User: The target is thioredoxin domain-containing protein 12 from Phthiraptera: MGKIESKEKIYWVNDIEKAVLIAGFTKKPVFLMILKSLCPTCKTLEPEYLQDKDFRILSKFFVMARSVDQKSVEELYAVDGHYVPRILFLDSSGKPMEEFYNSTAKKPEAKYFYPQAEEVVGSMRNVLYHFYSTTKNEE

The starting nanobody is: QVQLVESGGGLVQPRGSLRLSCAASGFTLSNFLVSWYRQAPGKEREMVSTIIVNVGLTNYSDSVKGRFTISRDNAKNTVYLHMNSLKPEDTAVYYCNARNRSLDPWGQGTQVTVSS

Predicted complex (target, then binder):
Amino acid sequence: MGKIESKEKIYWVNDIEKAVLIAGFTKKPVFLMILKSLCPTCKTLEPEYLQDKDFRILSKFFVMARSVDQKSVEELYAVDGHYVPRILFLDSSGKPMEEFYNSTAKKPEAKYFYPQAEEVVGSMRNVLYHFYSTTKNEE
Amino acid sequence: QVQLVESGGGLVQPRGSLRLSCAASGFTLSNFLVSWYRQAPGKEREMVSTIIVNVGLTNYSDSVKGRFTISRDNAKNTVYLHMNSLKPEDTAVYYCNARNRSLDPWGQGTQVTVSS
């Protein structure tokens, strides 16, 4: 195993309306991460997600959207509350796919909070499987 | 024992084609992310293409998009990289990697050399 790492970068879209437009053109789901700049938990967790190799690979199959201190986004996507960080998934038309939340959440009132990268990766895989459930993917 | 074996590399002329194989033994690829990476001398290893095996979804780096195709053959437990319109810049050792949360095996690599 070589020690040379890939220089893969995640291209973040900071404007949700632009992210939804791109998602429509590319027929991809949207990964939406809602953060605040004065959020210690966000500062701890975001780097842990970004360092996860599976997260980085799977991100290529989403439009990656990131909101920081954007009140309109925080309110529009307040599915179960206003806490941060929140991770939601939107379909290619920008509609929240609310059924994709952290299934291991200990608190039912914070379903879109992910304390570990593994849980985020699990939801990302489930979203992608959903998008291709109507195509022929024989296994 | 968990193993990935790459094959199909070789010397080819520009605008030529090659098909690389990544065969898995000791485990089934169906629940894995399979990626091809390449590393040219003196450069960092870079991801070339990825397939989510159980759904068949594929992605390509900008440098190979439109020229390379990744595919799977579940019956042979193998992932392929079909490389077309090869350029000298594609010269590298090509590595196959399979990932899930438990395993992260790598192949030993196969050399592709595009001469002019």

Expert: All structures and binding outcomes here are computed predictions, not measurements.

User: With each chain numbered sequentially, the first candidate is I52T in the binder's CDR2, where isoleucine rests against target F61. Is it beneficial?

Expert: No, it is predicted to be detrimental. Threonine still meets F61, but the binder shifts, and its M47, T50 and R101 each lose a contact. This spot probably prefers a more hydrophobic side chain.

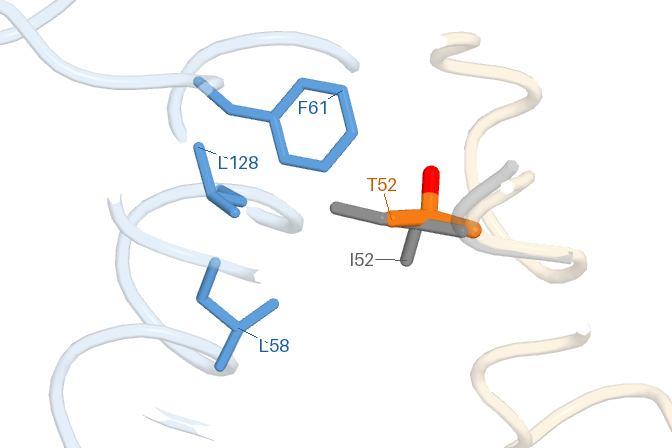
I52T, with the old side chain gray, the new one orange, and target L58, F61 and L128 blue. Here and below, any dashes link polar atoms that lie close in one sampled model; a bond that most other predictions lack is treated as absent in the text.

User: Binder S30, in CDR1, makes no lasting contact with the target. What is the predicted consequence of S30R?

Expert: None. Arginine finds no steady partner either, which likely explains the similar result. The working design keeps serine.

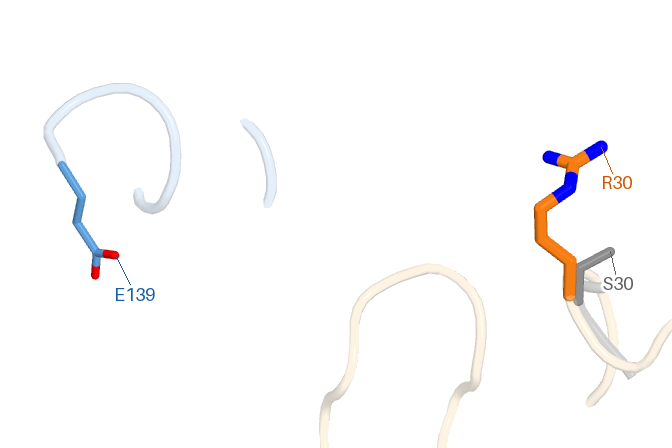
S30R, shown with target E139.

User: In CDR2, T50 lies against target I57 and F61, while V53 has no regular partner. How does T50Y with V53R compare with the working design?

Expert: It is predicted to underperform badly. The binder cannot be placed reliably, so its new contacts are unknown. Tyrosine may crowd a snug site, but either replacement could be responsible.

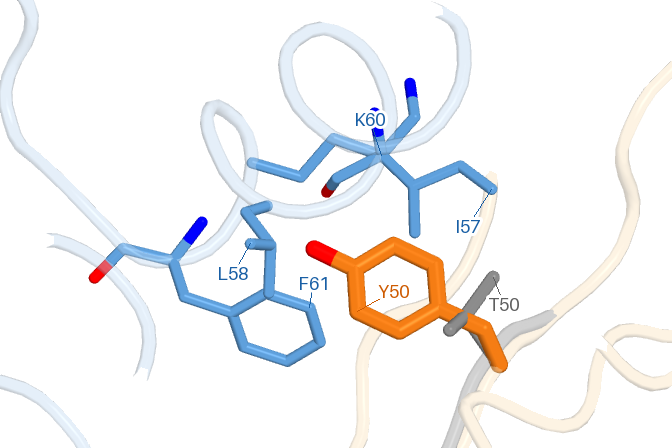
T50Y laid onto the earlier pose, with target I57, L58, K60 and F61.

User: CDR1's L33 touches target I57 and L58. CDR3's R101 forms salt bridges with target D52 and D54 and leans on E118. Could L33I with R101P cost some grip?

Expert: Yes, the predicted grip loosens sharply, and no dependable binding position emerges. Proline removes a positive charge and constrains the loop, while isoleucine branches closer to the backbone than leucine. Their effects cannot be separated here.

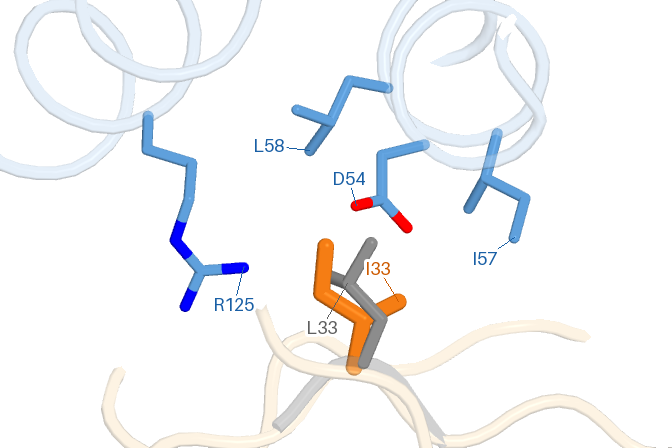
L33I laid onto the earlier pose, with target D54, I57, L58 and R125.

User: T58 in CDR2 only grazes target F61. Can T58W be regarded as beneficial?

Expert: No, it is modelled as strongly detrimental. Tryptophan reaches target E138, but binder L33 leaves target I57, and binder R101 loses both salt bridges. The bulky ring seems to gain a peripheral contact at the expense of more useful ones.

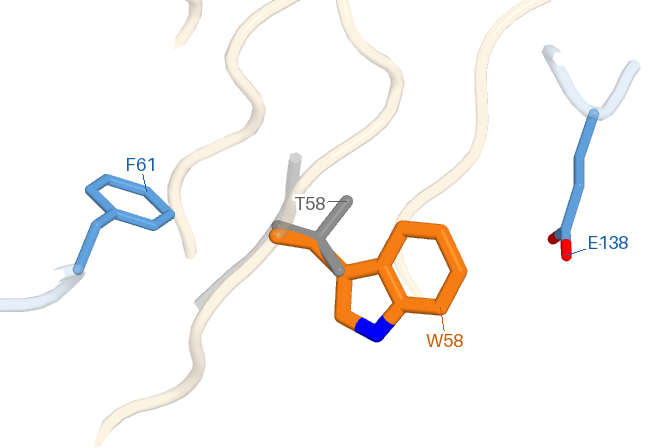
T58W, shown with target F61 and E138.

User: R101Y alone replaces the CDR3 arginine that pairs with target D52 and D54. What verdict describes the prediction?

Expert: Decline. It is a large one, with no trustworthy pose. Neutral tyrosine cannot form salt bridges, which suggests that this design depends on arginine's attraction to the acidic patch.

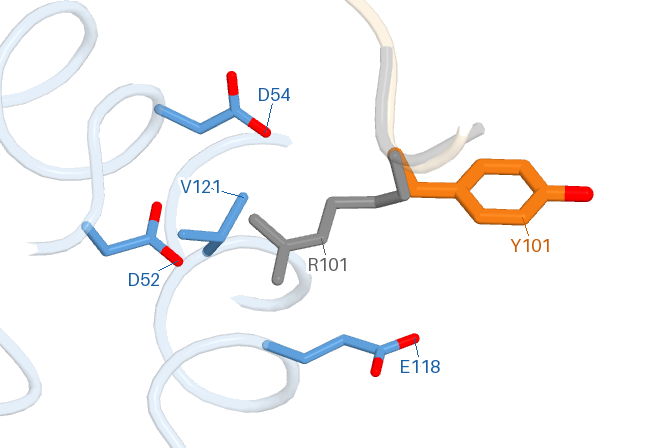
R101Y laid onto the earlier pose, with target D52, D54, E118 and V121.

User: In CDR2, L57 nestles against target F61 and Y132, and T58 brushes F61. Evaluate L57R with T58I against the working design.

Expert: It is expected to fall far short. Arginine keeps both aromatic contacts and hydrogen-bonds to target Y132 and the backbone of T26, while binder I58 still just brushes F61. However, the binder sits differently. A charge may suit this hydrophobic patch poorly despite the added bonds, though T58I could also contribute.

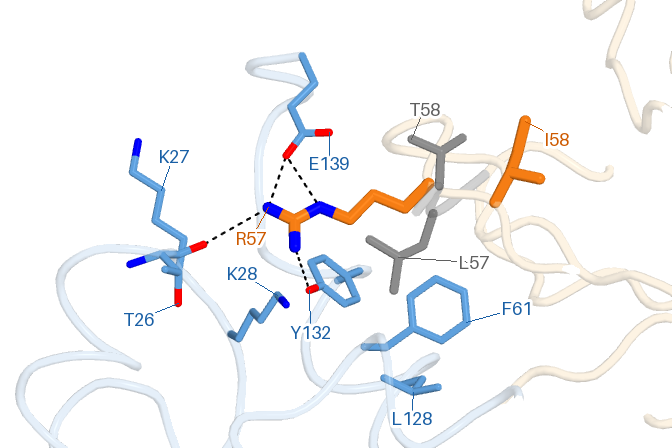
L57R and T58I, with target T26, K27, K28, F61, L128, Y132 and E139.

User: CDR1's S35 scarcely reaches target I57, and CDR3's R101 pairs with target D52 and D54. Could S35T with R101I weaken the hold?

Expert: Yes, the computed hold is much weaker, and the binder's placement is uncertain. Losing arginine is a plausible cause, since every candidate replacing it so far fares badly. Threonine's own effect is unknown.

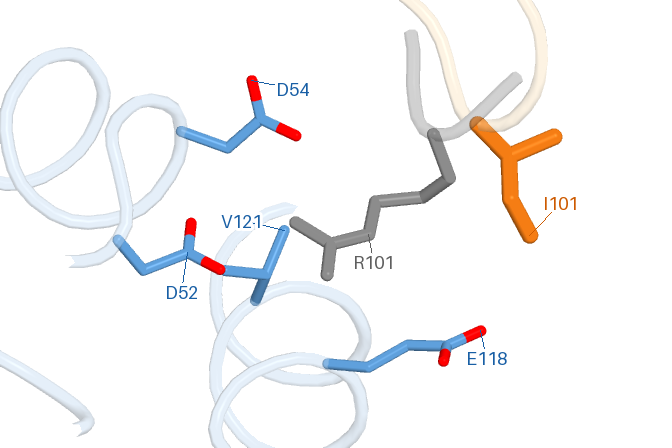
R101I laid onto the earlier pose, with target D52, D54, E118 and V121.

User: Back in CDR2, I52 contacts target F61. Does I52L help engagement?

Expert: Yes, it is predicted to help, and it joins the working design. Leucine contacts target L58 and L128 instead, while binder M47 lets go of target K60. Leucine is similarly hydrophobic but branches farther out, which may fit this nonpolar surface better.

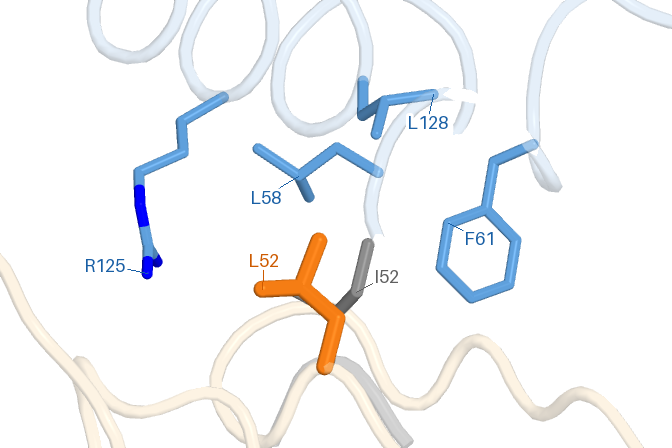
I52L, shown with target L58, F61, R125 and L128.

User: CDR3's R99 makes a salt bridge with target D54 but also lies against positively charged K53. Sum up the prediction for R99W.

Expert: Decline. The binder adopts another pose, with tryptophan against target R125, N126 and Y129. The charge repulsion is gone, but so is the salt bridge, and the large ring probably fits the original arrangement poorly.

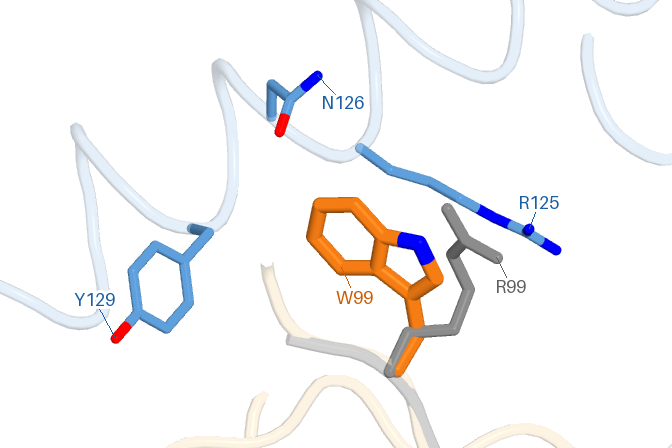
R99W with the old binder laid onto the new pose, showing target R125, N126 and Y129.

User: S35 in CDR1 has only a glancing contact with target I57. How does S35R measure up to the working design?

Expert: It is predicted to do far worse. There is no reliable pose to explain why, though a long, charged side chain may lack room where serine fits.

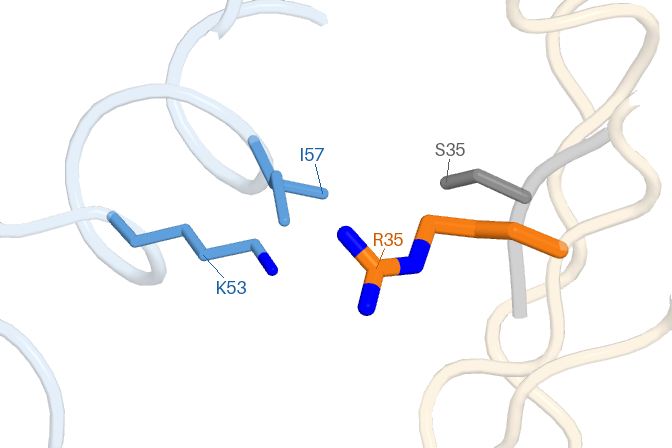
S35R, shown with target K53 and I57.

User: CDR2's L57 now touches target F61, L128 and Y132. Could L57S loosen the grip?

Expert: Yes, the modelled grip loosens. Serine stays against F61 and Y132 but loses L128, although binder L33 gains a contact with target R125. A small polar residue likely covers this hydrophobic patch less well.

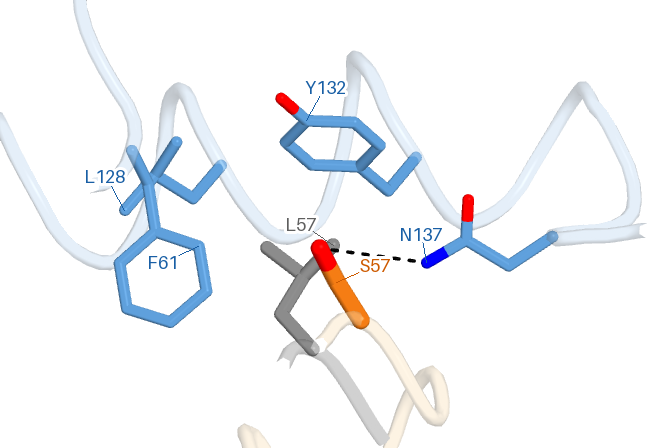
L57S, shown with target F61, L128, Y132 and N137.

User: In CDR3, R99 still sits between target K53 and D54, while N100 lightly touches target D54 and R125. Is R99S with N100T beneficial?

Expert: Yes, the prediction is favorable, and both replacements carry forward. Serine hydrogen-bonds to target D54 and, through its backbone, to R125, which threonine only skims. Binder N97 gains a hydrogen bond to target K53, and binder E44 and N54 meet target E5 and Y129, respectively. Removing repulsion without adding bulk may help, but neither replacement is tested alone.

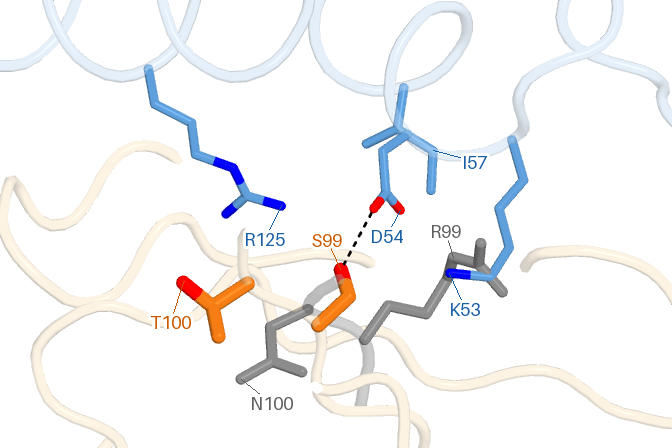
R99S and N100T, with target K53, D54, I57 and R125.

User: F32 in CDR1 hardly contacts target R125. Give a verdict on the expected effect of F32A.

Expert: Improvement. The working design takes it up. Alanine makes just as little contact, but binder N31 regains a backbone hydrogen bond to target R125, and binder R101 settles against that same residue. The benefit looks indirect: removing the ring may let neighboring loops sit closer.

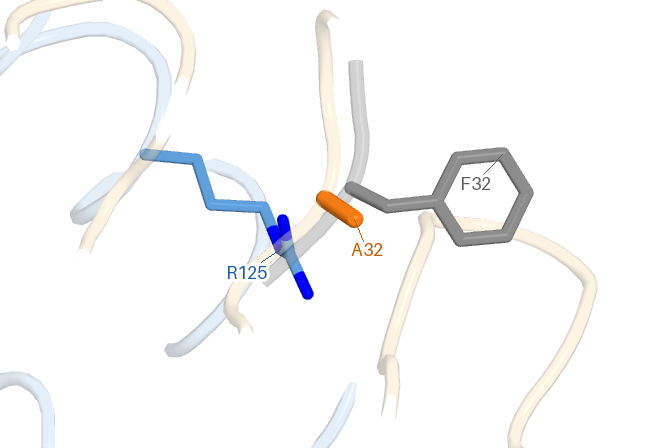
F32A, shown with target R125.

User: CDR1's S35 grazes target I57, and CDR2's L57 covers target F61, L128 and Y132. Evaluate S35D with L57M.

Expert: It is predicted to trail the working design by a wide margin. Aspartate lands near the like charge of target D54, methionine misses L128, and binder N31, S99 and R101 each lose an interaction with target R125. Repulsion is a reasonable suspect, though poorer packing may share the blame.

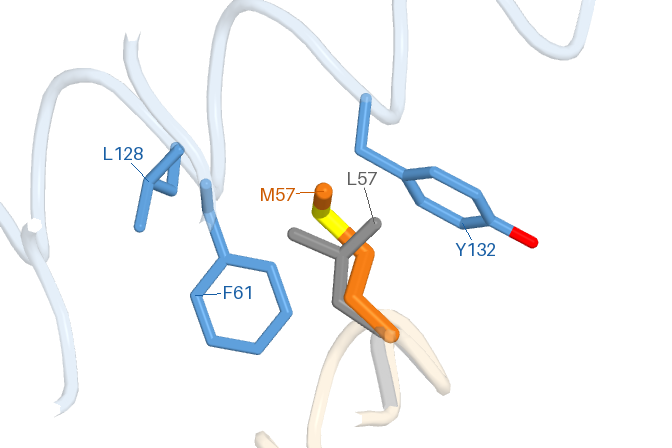
L57M, shown with target F61, L128 and Y132.

User: L52 in CDR2 now rests on target L128. Could L52V cost any grip?

Expert: No, the predicted grip stays about the same, and leucine is kept. Valine touches target F61 instead. Binder Y37 picks up target I4, while binder N31 loses its bond to target R125. These changes may balance out, so reaching L128 from here appears dispensable in this design.

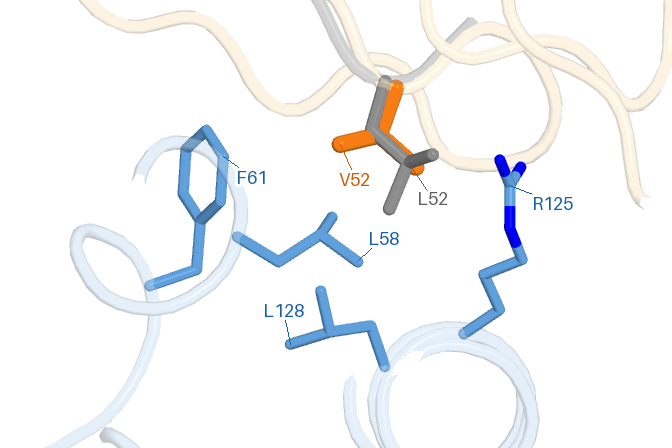
L52V, shown with target L58, F61, R125 and L128.

User: Which design comes out best overall?

Expert: The one carrying F32A, I52L, R99S and N100T. It is predicted to bind far better than the start, with a confidently modelled interface.

Its sequence is: QVQLVESGGGLVQPRGSLRLSCAASGFTLSNALVSWYRQAPGKEREMVSTILVNVGLTNYSDSVKGRFTISRDNAKNTVYLHMNSLKPEDTAVYYCNASTRSLDPWGQGTQVTVSS

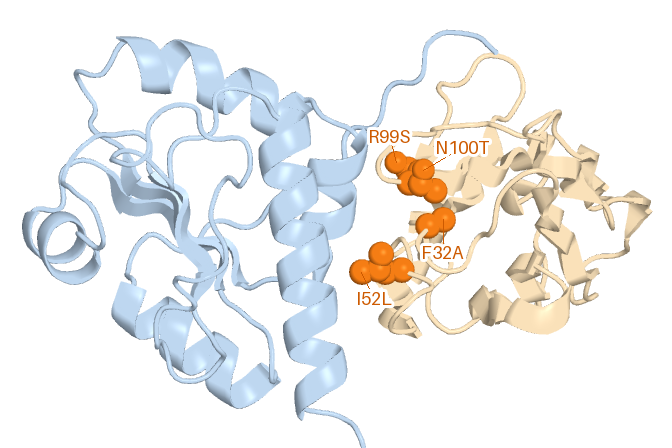
The final complex, with the target pale blue, the binder pale orange, and the side chains changed by F32A, I52L, R99S and N100T as orange spheres.

User: What does this target want from a binder?

Expert: The predictions favor hydrophobic cover for its helices. Binder L33 and T50 meet target I57, while binder L52, V55 and L57 share the patch formed by target F61, L128, Y129 and Y132. Binder position 52 suits a nonpolar residue such as leucine or valine, and position 57 does best with leucine among those tried. In the framework, R45 and W106 rest against target M1 and I4.

Around target K53, D54 and R125, the predictions favor compact hydrogen-bonding partners, namely binder N97, S99 (introduced together with T100) and the backbone of N31, helped by a small residue at 32. Binder D104 adds a salt bridge to target K53. Arginine looks worth keeping at binder position 101, although it ends up beside target R125 and N126, and its replacements are tested only in the starting design.

In the binder, the predictions argue against small polar residues at 52 or 57, tryptophan at 58 or 99, and arginine at 35, where every candidate that gives up serine fares much worse. They also disfavor new contacts that come at the cost of the existing fit.